A proline sits in a loop at the heart of this site, beside an alanine, offering a small nonpolar patch amid charged and aromatic residues. The target is a CASTOR ACT domain-containing protein from Methanomassiliicoccales, possibly just one domain of it, and the binder is a nanobody.

Target sequence: MILHRSAPLYLHRLRPGDVLPEDRLAVIDEGDEVTVISGRAGGSGPYARITLGPFRLDLVGIMARASSALAREGIPIFVISSYRYDHILVPLERAEEAVRCLASIGLDED

Starting nanobody: EVKLVESGGGLVQPGGSLRLSCAASGFSGKIFYMGWYRQTPGKQRDLVADIFGDGSTNYGDSVKGRFTISRDNTKNTVYLQMNSLKPEDTAVYYCAAESEDSEPRLYWGQGTQVTVSS

The two are predicted to dock like this:
């Protein structure tokens, strides 16, 4: 299990049909608005990105443990899961606190 | 081997200027993110400024208007021009970078000390 801090991300609210940035991490299309998560500055952010993985898709319970631990510390999160990674977004000013919190439950770097 | 080497730190009087440099080597892909962070004892690293491959930048509120980040993509080097320095800018300054063809993680330099005192 590998935990790393990755480059910060920003959340952008776009309208349907707006041009998506090429460096986007995720797109969530609500029909009447589009949320884009990308490295491009602007919108809401910056958020530290804490990347867990790589994982198999059938792994169970890791995010439940991580999110519960962060919630107990009052750290707001956004989570994006990809094929191999889970990306937890936290306010940038809470990043090292979040990493310590995850380390305390056995999710540490290395 | 990925390496980030900071330079340009030192002792300076309030109101003075310093220019930090960070040279990145050993990355196999394009470095799409470079940033400067700073840390005082007992506190976490705070974002000072960062710059993305598309040239977009962000600055911490306490340094806006005084600091300027720039990069030279041909040398994989990021610079931080620090003007109008204040005692509260005293910290260890760390360079961070991430490339597009590595696992998603920041790499960090060893840090360079900046001390602003009269």
């Amino acid at each position: 299990m590998i935990l790393h801090r990755s480059a910060p991300l920003y959340l952008h609210r776009l309208r349907p049909g707006d041009v998506l940035p090429e460096d986007r991490l995720a797109v969530i299309d609500e029909g009447d608005e589009v949320t884009v998560i990308s490295g491009r500055a602007g919108g809401s952010g910056p958020y530290a990105r804490i990347t867990l993985g790589p994982f198999r898709l059938d792994l169970v319970g890791i995010m439940a443990r991580a999110s519960s631990a962060l919630a107990r510390e009052g750290i707001p999160i956004f989570v994006i899961s990809s094929y191999r990674y889970d990306h937890i977004l936290v306010p940038l000013e809470r990043a090292e606190e979040a990493v310590r919190c995850l380390a305390s439950i056995g999710l540490d770097e290395d | 081997e990925v390496k980030l080497v900071e330079s340009g730190g030192g002792l300076v009087q309030p109101g003075g200027s310093l220019r930090l440099s960070c040279a990145a080597s050993g990355f196999s892909g394009k470095i799409f993110y470079m940033g400067w962070y700073r840390q005082t004892p007992g506190k976490q690293r705070d974002l000072v400024a960062d710059i993305f491959g598309d040239g977009s930048t962000n600055y911490g509120d306490s340094v806006k208007g005084r600091f300027t980040i720039s990069r030279d993509n041909t040398k994989n080097t990021v610079y931080l021009q620090m003007n109008s320095l204040k005692p509260e800018d005293t910290a260890v300054y760390y360079c961070a970078a991430e490339s597009e063809d590595s696992e998603p993680r920041l790499y960090w330099g060893q840090g360079t000390q900046v001390t602003v005192s009269s």

All structures here are computed, and each substitution's effect is inferred from a model's assessment of the interface rather than measured. Numbering runs sequentially along each chain, without an antibody scheme.

At the start, the binder's Phe32 and Tyr33 in CDR1 cover that patch, the target's Ala7 and Pro8. CDR2 lies along target Gly39 to Ala41, while Glu98 in CDR3 forms a salt bridge with target Arg49. Each candidate is made from, and compared with, the best design so far, called the parent.

## Candidate 1: positions 50 and 105

Phenylalanine goes in place of Asp50, a CDR2 residue that grazes the target's Pro8, and lysine in place of Arg105, a CDR3 residue resting on target His4. The pair is predicted to strengthen binding and becomes the parent.

Phe50 lies against target Pro8, Tyr10 and Pro46, while Lys105 keeps His4 and adds a salt bridge to target Asp110. An aromatic ring probably suits this nonpolar surface better than a carboxylate, though the new charge pair may also contribute.

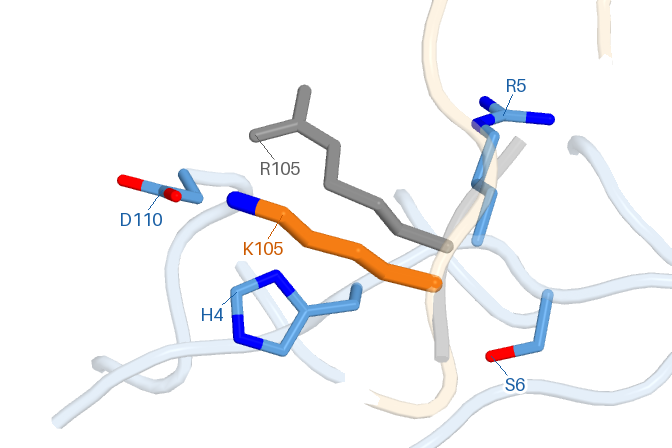
Lysine in place of Arg105 near target His4 and Asp110, with the old side chain gray, the new one orange and target residues blue. Only one of the repeated predictions is pictured each time, with dashes for its possible hydrogen bonds; a bond that most other predictions lack is treated as absent in the text.

## Candidate 2: positions 32 and 52

This candidate has isoleucine in place of Phe32, which touches target Ala7, and tyrosine in place of Phe52, which meets target Leu9 and Gly39 from CDR2. Binding is predicted to weaken greatly, so the parent stays.

The model cannot place the binder reliably, leaving no contacts to explain whether the lost ring or the added hydroxyl is responsible.

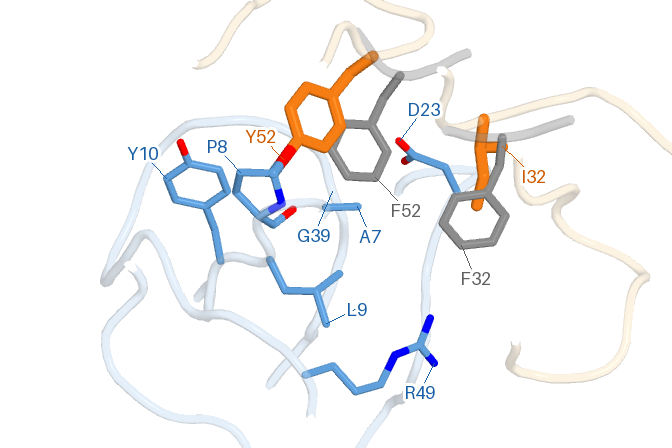
Tyrosine in place of Phe52 and isoleucine in place of Phe32, with target Ala7, Leu9 and Gly39.

## Candidate 3: positions 50 and 52

Tryptophan in place of Phe50 enlarges the ring on target Pro8, Tyr10 and Pro46, and glutamine in place of Phe52 removes the ring on target Leu9 and Gly39. Together they are predicted to be very harmful, and neither is kept.

No dependable pose emerges. Crowding at 50 or lost nonpolar contact at 52 could be the cause.

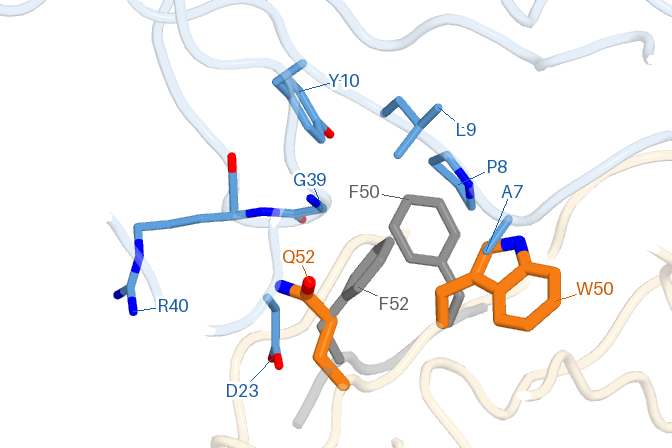
Tryptophan in place of Phe50 and glutamine in place of Phe52, near target Pro8, Leu9 and Tyr10.

## Candidate 4: positions 58 and 100

Here tyrosine stands in place of Asn58, a CDR2 residue touching target Pro46, and tryptophan in place of Glu100, a CDR3 residue with no consistent partner. The prediction is stronger binding, and both pass into the new parent.

Tyr58 spans target Pro8, Pro46 and Leu92, and Trp100 meets target Tyr85 and His87. The binder shifts, bringing its Phe32 onto target Arg24 and Leu25 and its Lys30 into a salt bridge with target Asp23. Either new ring may help by covering more surface.

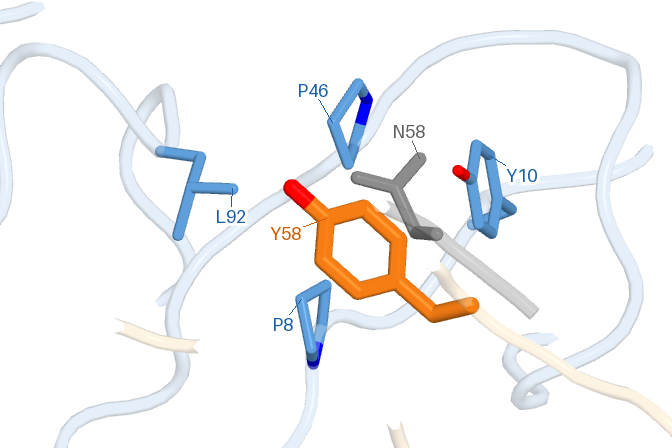
Tyrosine in place of Asn58, among target Pro8, Tyr10, Pro46 and Leu92.

## Candidate 5: positions 33 and 98

Valine goes in place of Tyr33, which contacts target Ser6 and Ala7 and hydrogen-bonds to the Ala7 backbone. Lysine goes in place of Glu98, which touches target Leu3 and pairs with Arg49. Predicted binding weakens sharply, and the parent stands.

The binder's position becomes uncertain. Lysine would face a like charge at Arg49 and valine cannot make tyrosine's side-chain hydrogen bond, so both are suspect.

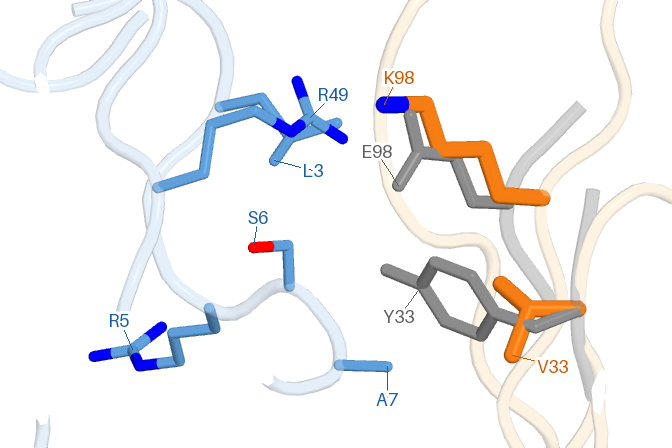
Lysine in place of Glu98 and valine in place of Tyr33, laid onto the parent's pose near target Ala7 and Arg49.

## Candidate 6: positions 54 and 58

In CDR2, Asp54 hydrogen-bonds through its backbone to target Asp23, bringing two negative charges close. This candidate puts asparagine in place of Asp54 and valine in place of Tyr58, the ring over target Pro8, Pro46 and Leu92. The combination is predicted to be very harmful and is dropped.

There is no trustworthy pose to inspect. Removing a charge clash seems benign, which casts suspicion on the short, branched valine without proving it responsible.

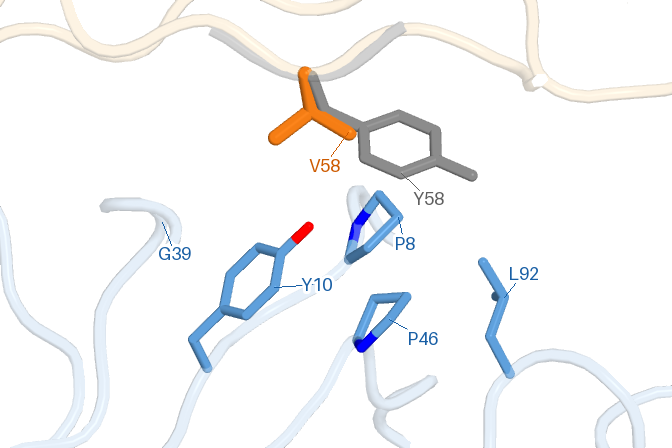
Valine in place of Tyr58, laid onto the parent's pose beside target Pro8, Pro46 and Leu92.

## Candidate 7: positions 98 and 102

CDR3 receives tryptophan in place of Glu98, the partner of target Leu3 and Arg49, and isoleucine in place of Ser102, whose backbone hydrogen-bonds to target Arg84. Much weaker binding is predicted, leaving the parent unchanged.

The model settles on no clear arrangement. Trading a salt bridge for a bulky ring is a plausible cause, although isoleucine may add to the cost.

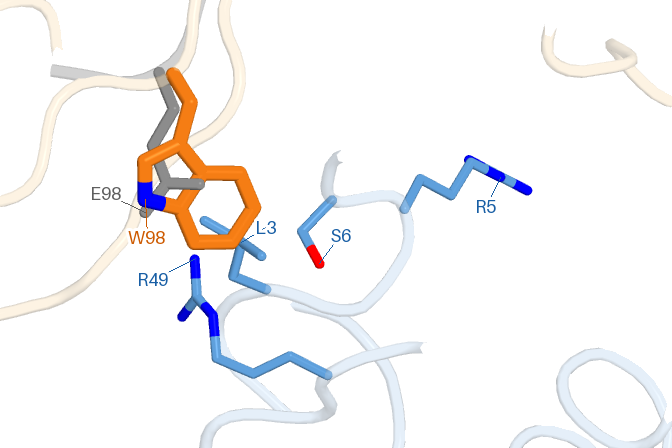
Tryptophan in place of Glu98, laid onto the parent's pose near target Leu3 and Arg49.

## Candidate 8: positions 58 and 98

Phenylalanine in place of Tyr58 removes a hydroxyl from the ring on target Pro8, Pro46 and Leu92. Aspartate in place of Glu98 shortens the acid at target Leu3 and Arg49. These substitutions are predicted to weaken binding greatly and are discarded.

In a shifted pose, Phe58 retains only Pro46, and the binder's Phe32 leaves target Arg24 and Leu25. Asp98 still pairs with Arg49 and bonds to the target's Ala7 backbone, so the salt bridge alone is not enough. The shorter acid may pull the binder out of register, or the hydroxyl may help seat the ring.

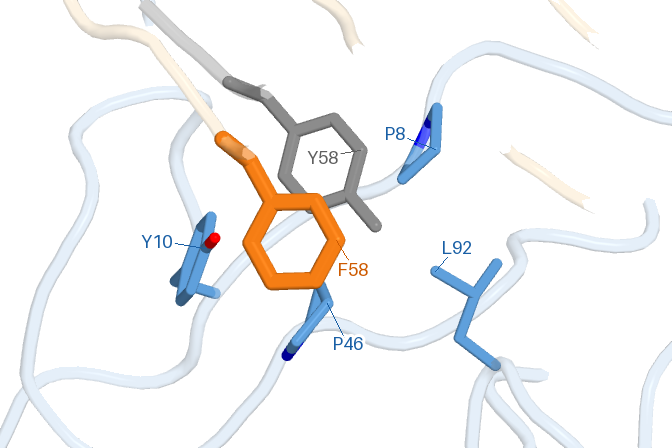
Phenylalanine in place of Tyr58, with target Pro8, Pro46 and Leu92.

## Candidate 9: positions 54 and 100

Glycine goes in place of Asp54, next to target Asp23, and leucine in place of Trp100, which lies on target Tyr85 and His87. This pair is predicted to be helpful, and the candidate becomes the parent.

Gly54 keeps the backbone hydrogen bond to Asp23. The binder's Phe52 and Ser56 gain contacts with that aspartate, though Lys30 loses its salt bridge to it. Leu100 has no lasting contact, so relief of charge repulsion at 54 is the likelier explanation, albeit untested alone.

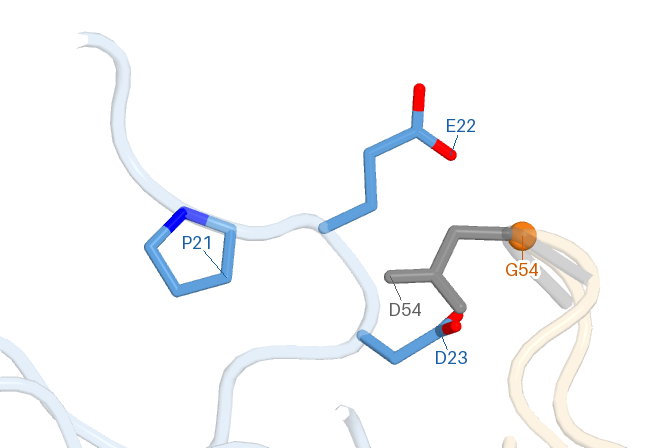
Glycine in place of Asp54, beside target Pro21, Glu22 and Asp23.

## Candidate 10: positions 33 and 104

The substitutions are serine in place of Tyr33, which lies along target Ser6 and Ala7, and alanine in place of Pro104, a CDR3 residue against target Thr51 and Tyr85. They are predicted to weaken binding and are not carried forward.

Ser33 only brushes Ala7, without the hydrogen bond, and Ala104 keeps just Tyr85. Both smaller side chains appear to leave target surface uncovered.

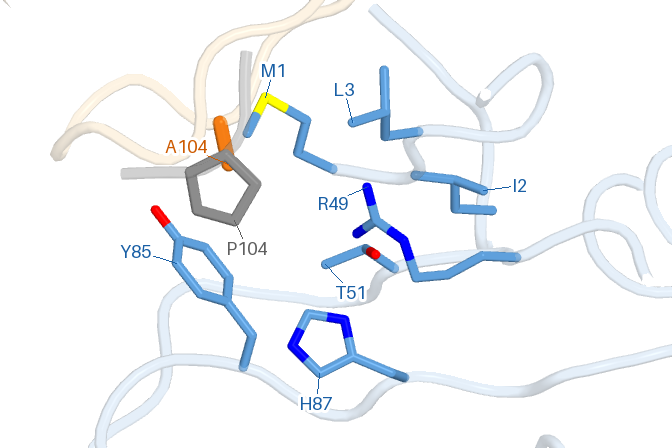
Alanine in place of Pro104, near target Thr51, Tyr85 and His87.

## Candidate 11: positions 32 and 52

Isoleucine in place of Phe32 and tyrosine in place of Phe52 return on the current parent. Here Phe32 touches target Asp23, Arg24 and Leu25, and Phe52 touches target Ala7, Leu9, Asp23 and Gly39. The pair is predicted to be roughly harmless, with no clear gain, so the parent stays.

Ile32 makes no steady contact, but Tyr52 hydrogen-bonds to the target's Pro8 backbone, and a shift brings the binder's Phe50 onto target Tyr10 and Pro46. These gains may offset the losses. The contrast with candidate 2 suggests that tolerance depends on the rest of the interface.

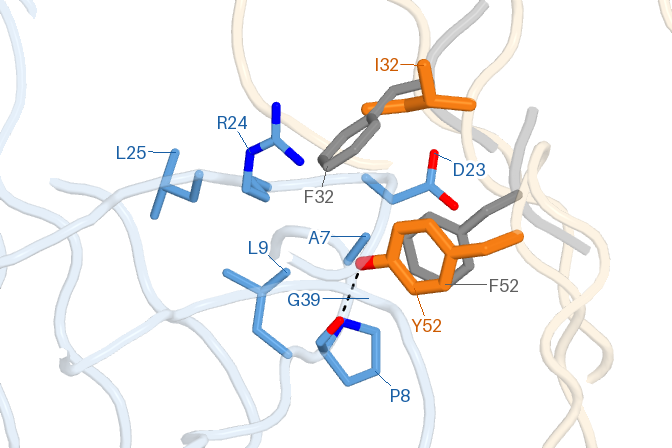
Tyrosine in place of Phe52 and isoleucine in place of Phe32, with target Pro8, Asp23, Arg24 and Leu25.

## Candidate 12: positions 56 and 102

Lysine stands in place of Ser56, a CDR2 residue that hydrogen-bonds to target Asp23 through both backbone and side chain. Tryptophan stands in place of Ser102, which skims target Arg84 and Tyr85. The modelled effect is very harmful, and both are dropped.

No reliable complex is predicted. Lysine may be unable to reproduce serine's close fit despite its complementary charge, or tryptophan may lack room.

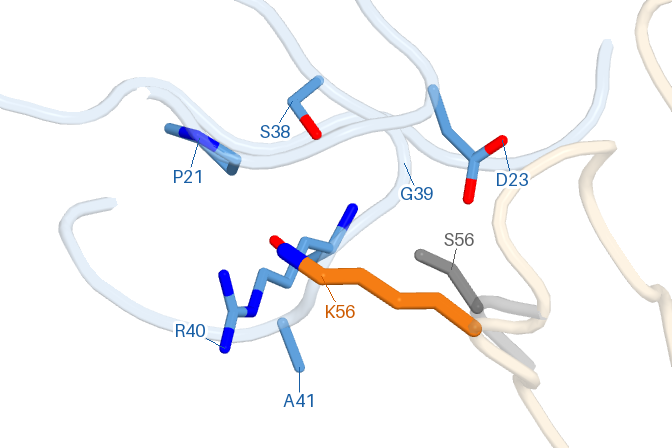
Lysine in place of Ser56, laid onto the parent's pose near target Asp23 and Arg40.

## Candidate 13: positions 33 and 56

This candidate carries glutamate in place of Tyr33, the ring on target Ser6 and Ala7, and glutamine in place of Ser56, the partner of target Asp23. Binding is expected to weaken severely, so the parent is retained.

The pose is unresolved. A charge against the nonpolar Ala7 could be costly, as could a longer side chain at Asp23.

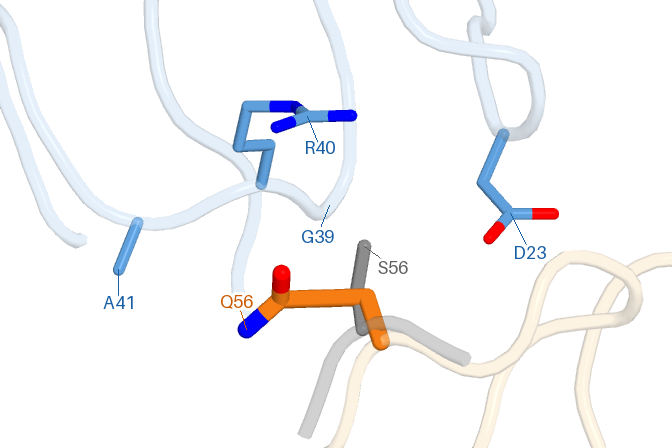
Glutamine in place of Ser56, with target Asp23, Gly39 and Arg40.

## Candidate 14: positions 32 and 54

Leucine goes in place of Phe32, which covers target Asp23 to Leu25, and phenylalanine in place of Gly54, whose backbone bonds to Asp23. The predicted result is far weaker binding, and neither is adopted.

Leu32 has no stable contact, and the binder's framework Tyr37 loses its hydrogen bond to the target's Arg5 backbone. Phe54 keeps its backbone bond and lies against target Glu22 and Asp23. A nonpolar ring on two acids probably does little to repay those losses.

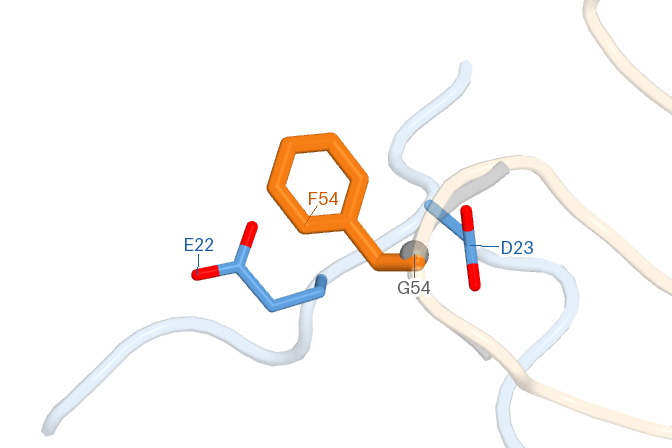
Phenylalanine in place of Gly54, beside target Glu22 and Asp23.

## Candidate 15: positions 54 and 104

Lysine in place of Gly54 adds a positive charge beside target Asp23, and leucine in place of Pro104 alters the contact with target Thr51 and Tyr85. The two are predicted to be harmful, and the parent holds.

Lys54 touches target Glu22 and Asp23 without forming a salt bridge, while Leu104 reaches only Tyr85. As in candidate 10, losing proline's rigidity or its Thr51 contact may matter, though neither candidate isolates it.

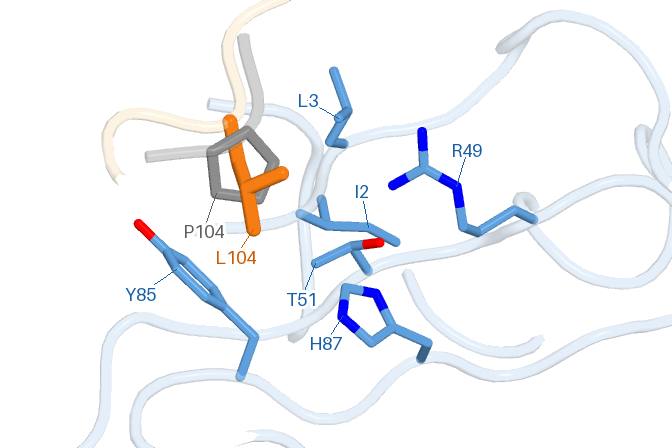
Leucine in place of Pro104, near target Thr51 and Tyr85.

## Candidate 16: positions 32 and 52

Glutamine goes in place of Phe32, the ring on target Asp23 to Leu25, and glycine in place of Phe52, the ring among target Ala7, Leu9, Asp23 and Gly39. A large weakening of binding is predicted, and the candidate is set aside.

The binder finds no convincing position, perhaps because removing both rings strips away too much packing.

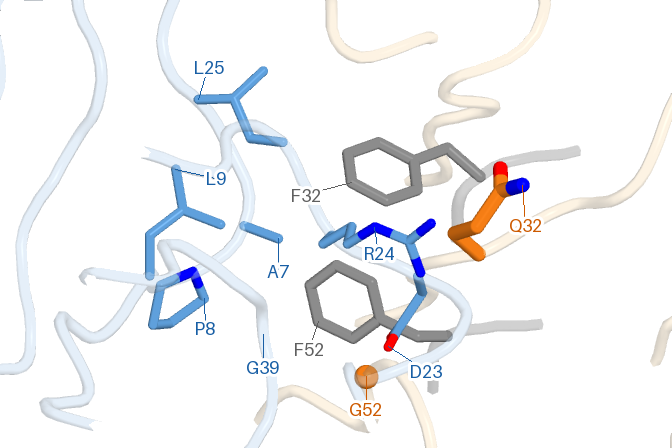
Glycine in place of Phe52 and glutamine in place of Phe32, with target Leu9, Asp23 and Leu25.

## Candidate 17: positions 52 and 105

Leucine in place of Phe52 changes the side chain on target Ala7, Leu9, Asp23 and Gly39. Aspartate in place of Lys105 reverses a charge that just reaches target Leu3. This is predicted to be very harmful, and the parent remains.

Without a reliable pose, the cause stays open. Position 52 may need a flat ring, or the acid may be unwelcome near target Asp110, an earlier partner of Lys105.

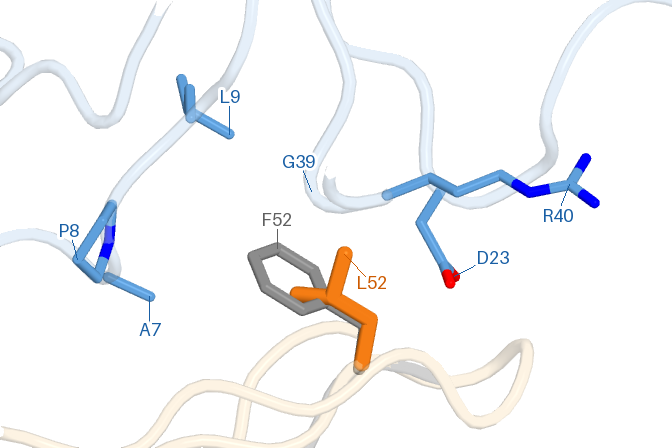
Leucine in place of Phe52, laid onto the parent's pose among target Ala7, Leu9, Asp23 and Gly39.

## Candidate 18: positions 58 and 99

Asparagine returns in place of Tyr58, which covers target Pro8, Pro46 and Leu92, and alanine goes in place of Ser99, a CDR3 residue without a regular partner. Predicted binding is about unchanged, and the parent is kept.

Asn58 hydrogen-bonds to target Tyr10. As the binder shifts, its Phe50 gains target Tyr10 and Pro46 while its Phe32 loses target Arg24 and Leu25. This rearrangement seems to compensate for the missing tyrosine.

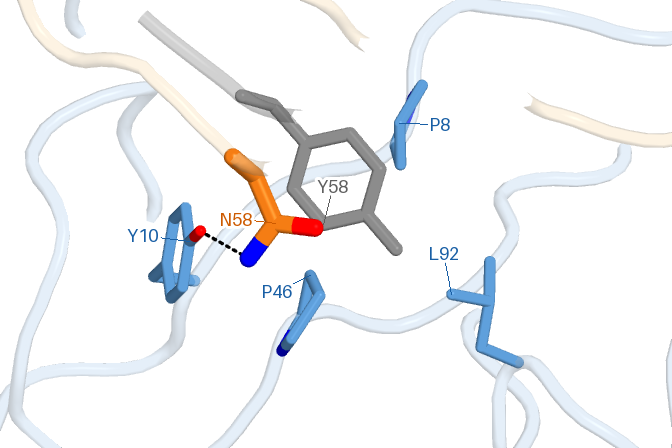
Asparagine in place of Tyr58, with target Pro8, Tyr10, Pro46 and Leu92.

## What the target wants

The best design is candidate 9, predicted to bind far more strongly than the starting nanobody. It differs from the start by carrying Phe50, Gly54, Tyr58, Leu100 and Lys105.

Final sequence: EVKLVESGGGLVQPGGSLRLSCAASGFSGKIFYMGWYRQTPGKQRDLVAFIFGGGSTYYGDSVKGRFTISRDNTKNTVYLQMNSLKPEDTAVYYCAAESLDSEPKLYWGQGTQVTVSS

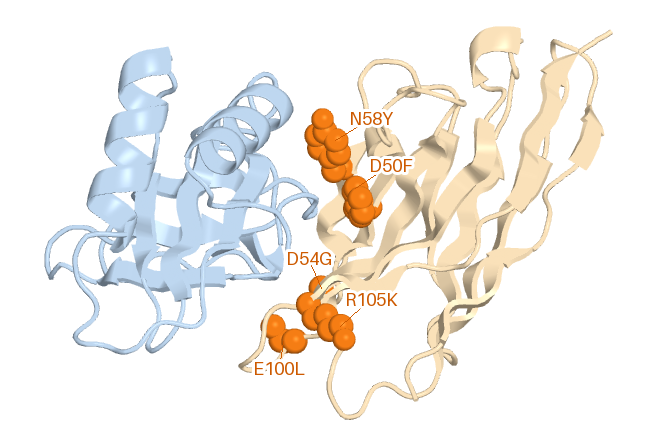
The whole final complex, with the target pale blue, the binder pale orange and side chains that differ from the start as orange spheres.

The predictions favor aromatic cover for the target's Ala7, Pro8 and Leu9, supplied by the binder's Tyr33, Phe50 and Phe52. Its Phe32 and Tyr58 extend the packing, though each is replaceable in one combination that shifts the pose. The framework also takes part, with Leu47 on target Pro8 and Leu92, and Tyr37 and Trp108 on target Arg5.

At target Asp23, the favored binder residues are small, uncharged hydrogen-bonding partners, Gly54 and Ser56. In CDR3, the predictions favor Glu98 opposite target Arg49 and Pro104 against target Thr51 and Tyr85, while position 100 needs no ring.

They disfavor designs that remove the ring at binder position 33 or 52, lengthen the side chain at 56, add bulk at 54 or 102, or replace Glu98, even with aspartate. An acid at 54 also seems best avoided. Every candidate changes two residues, so each of these single-position preferences remains an inference.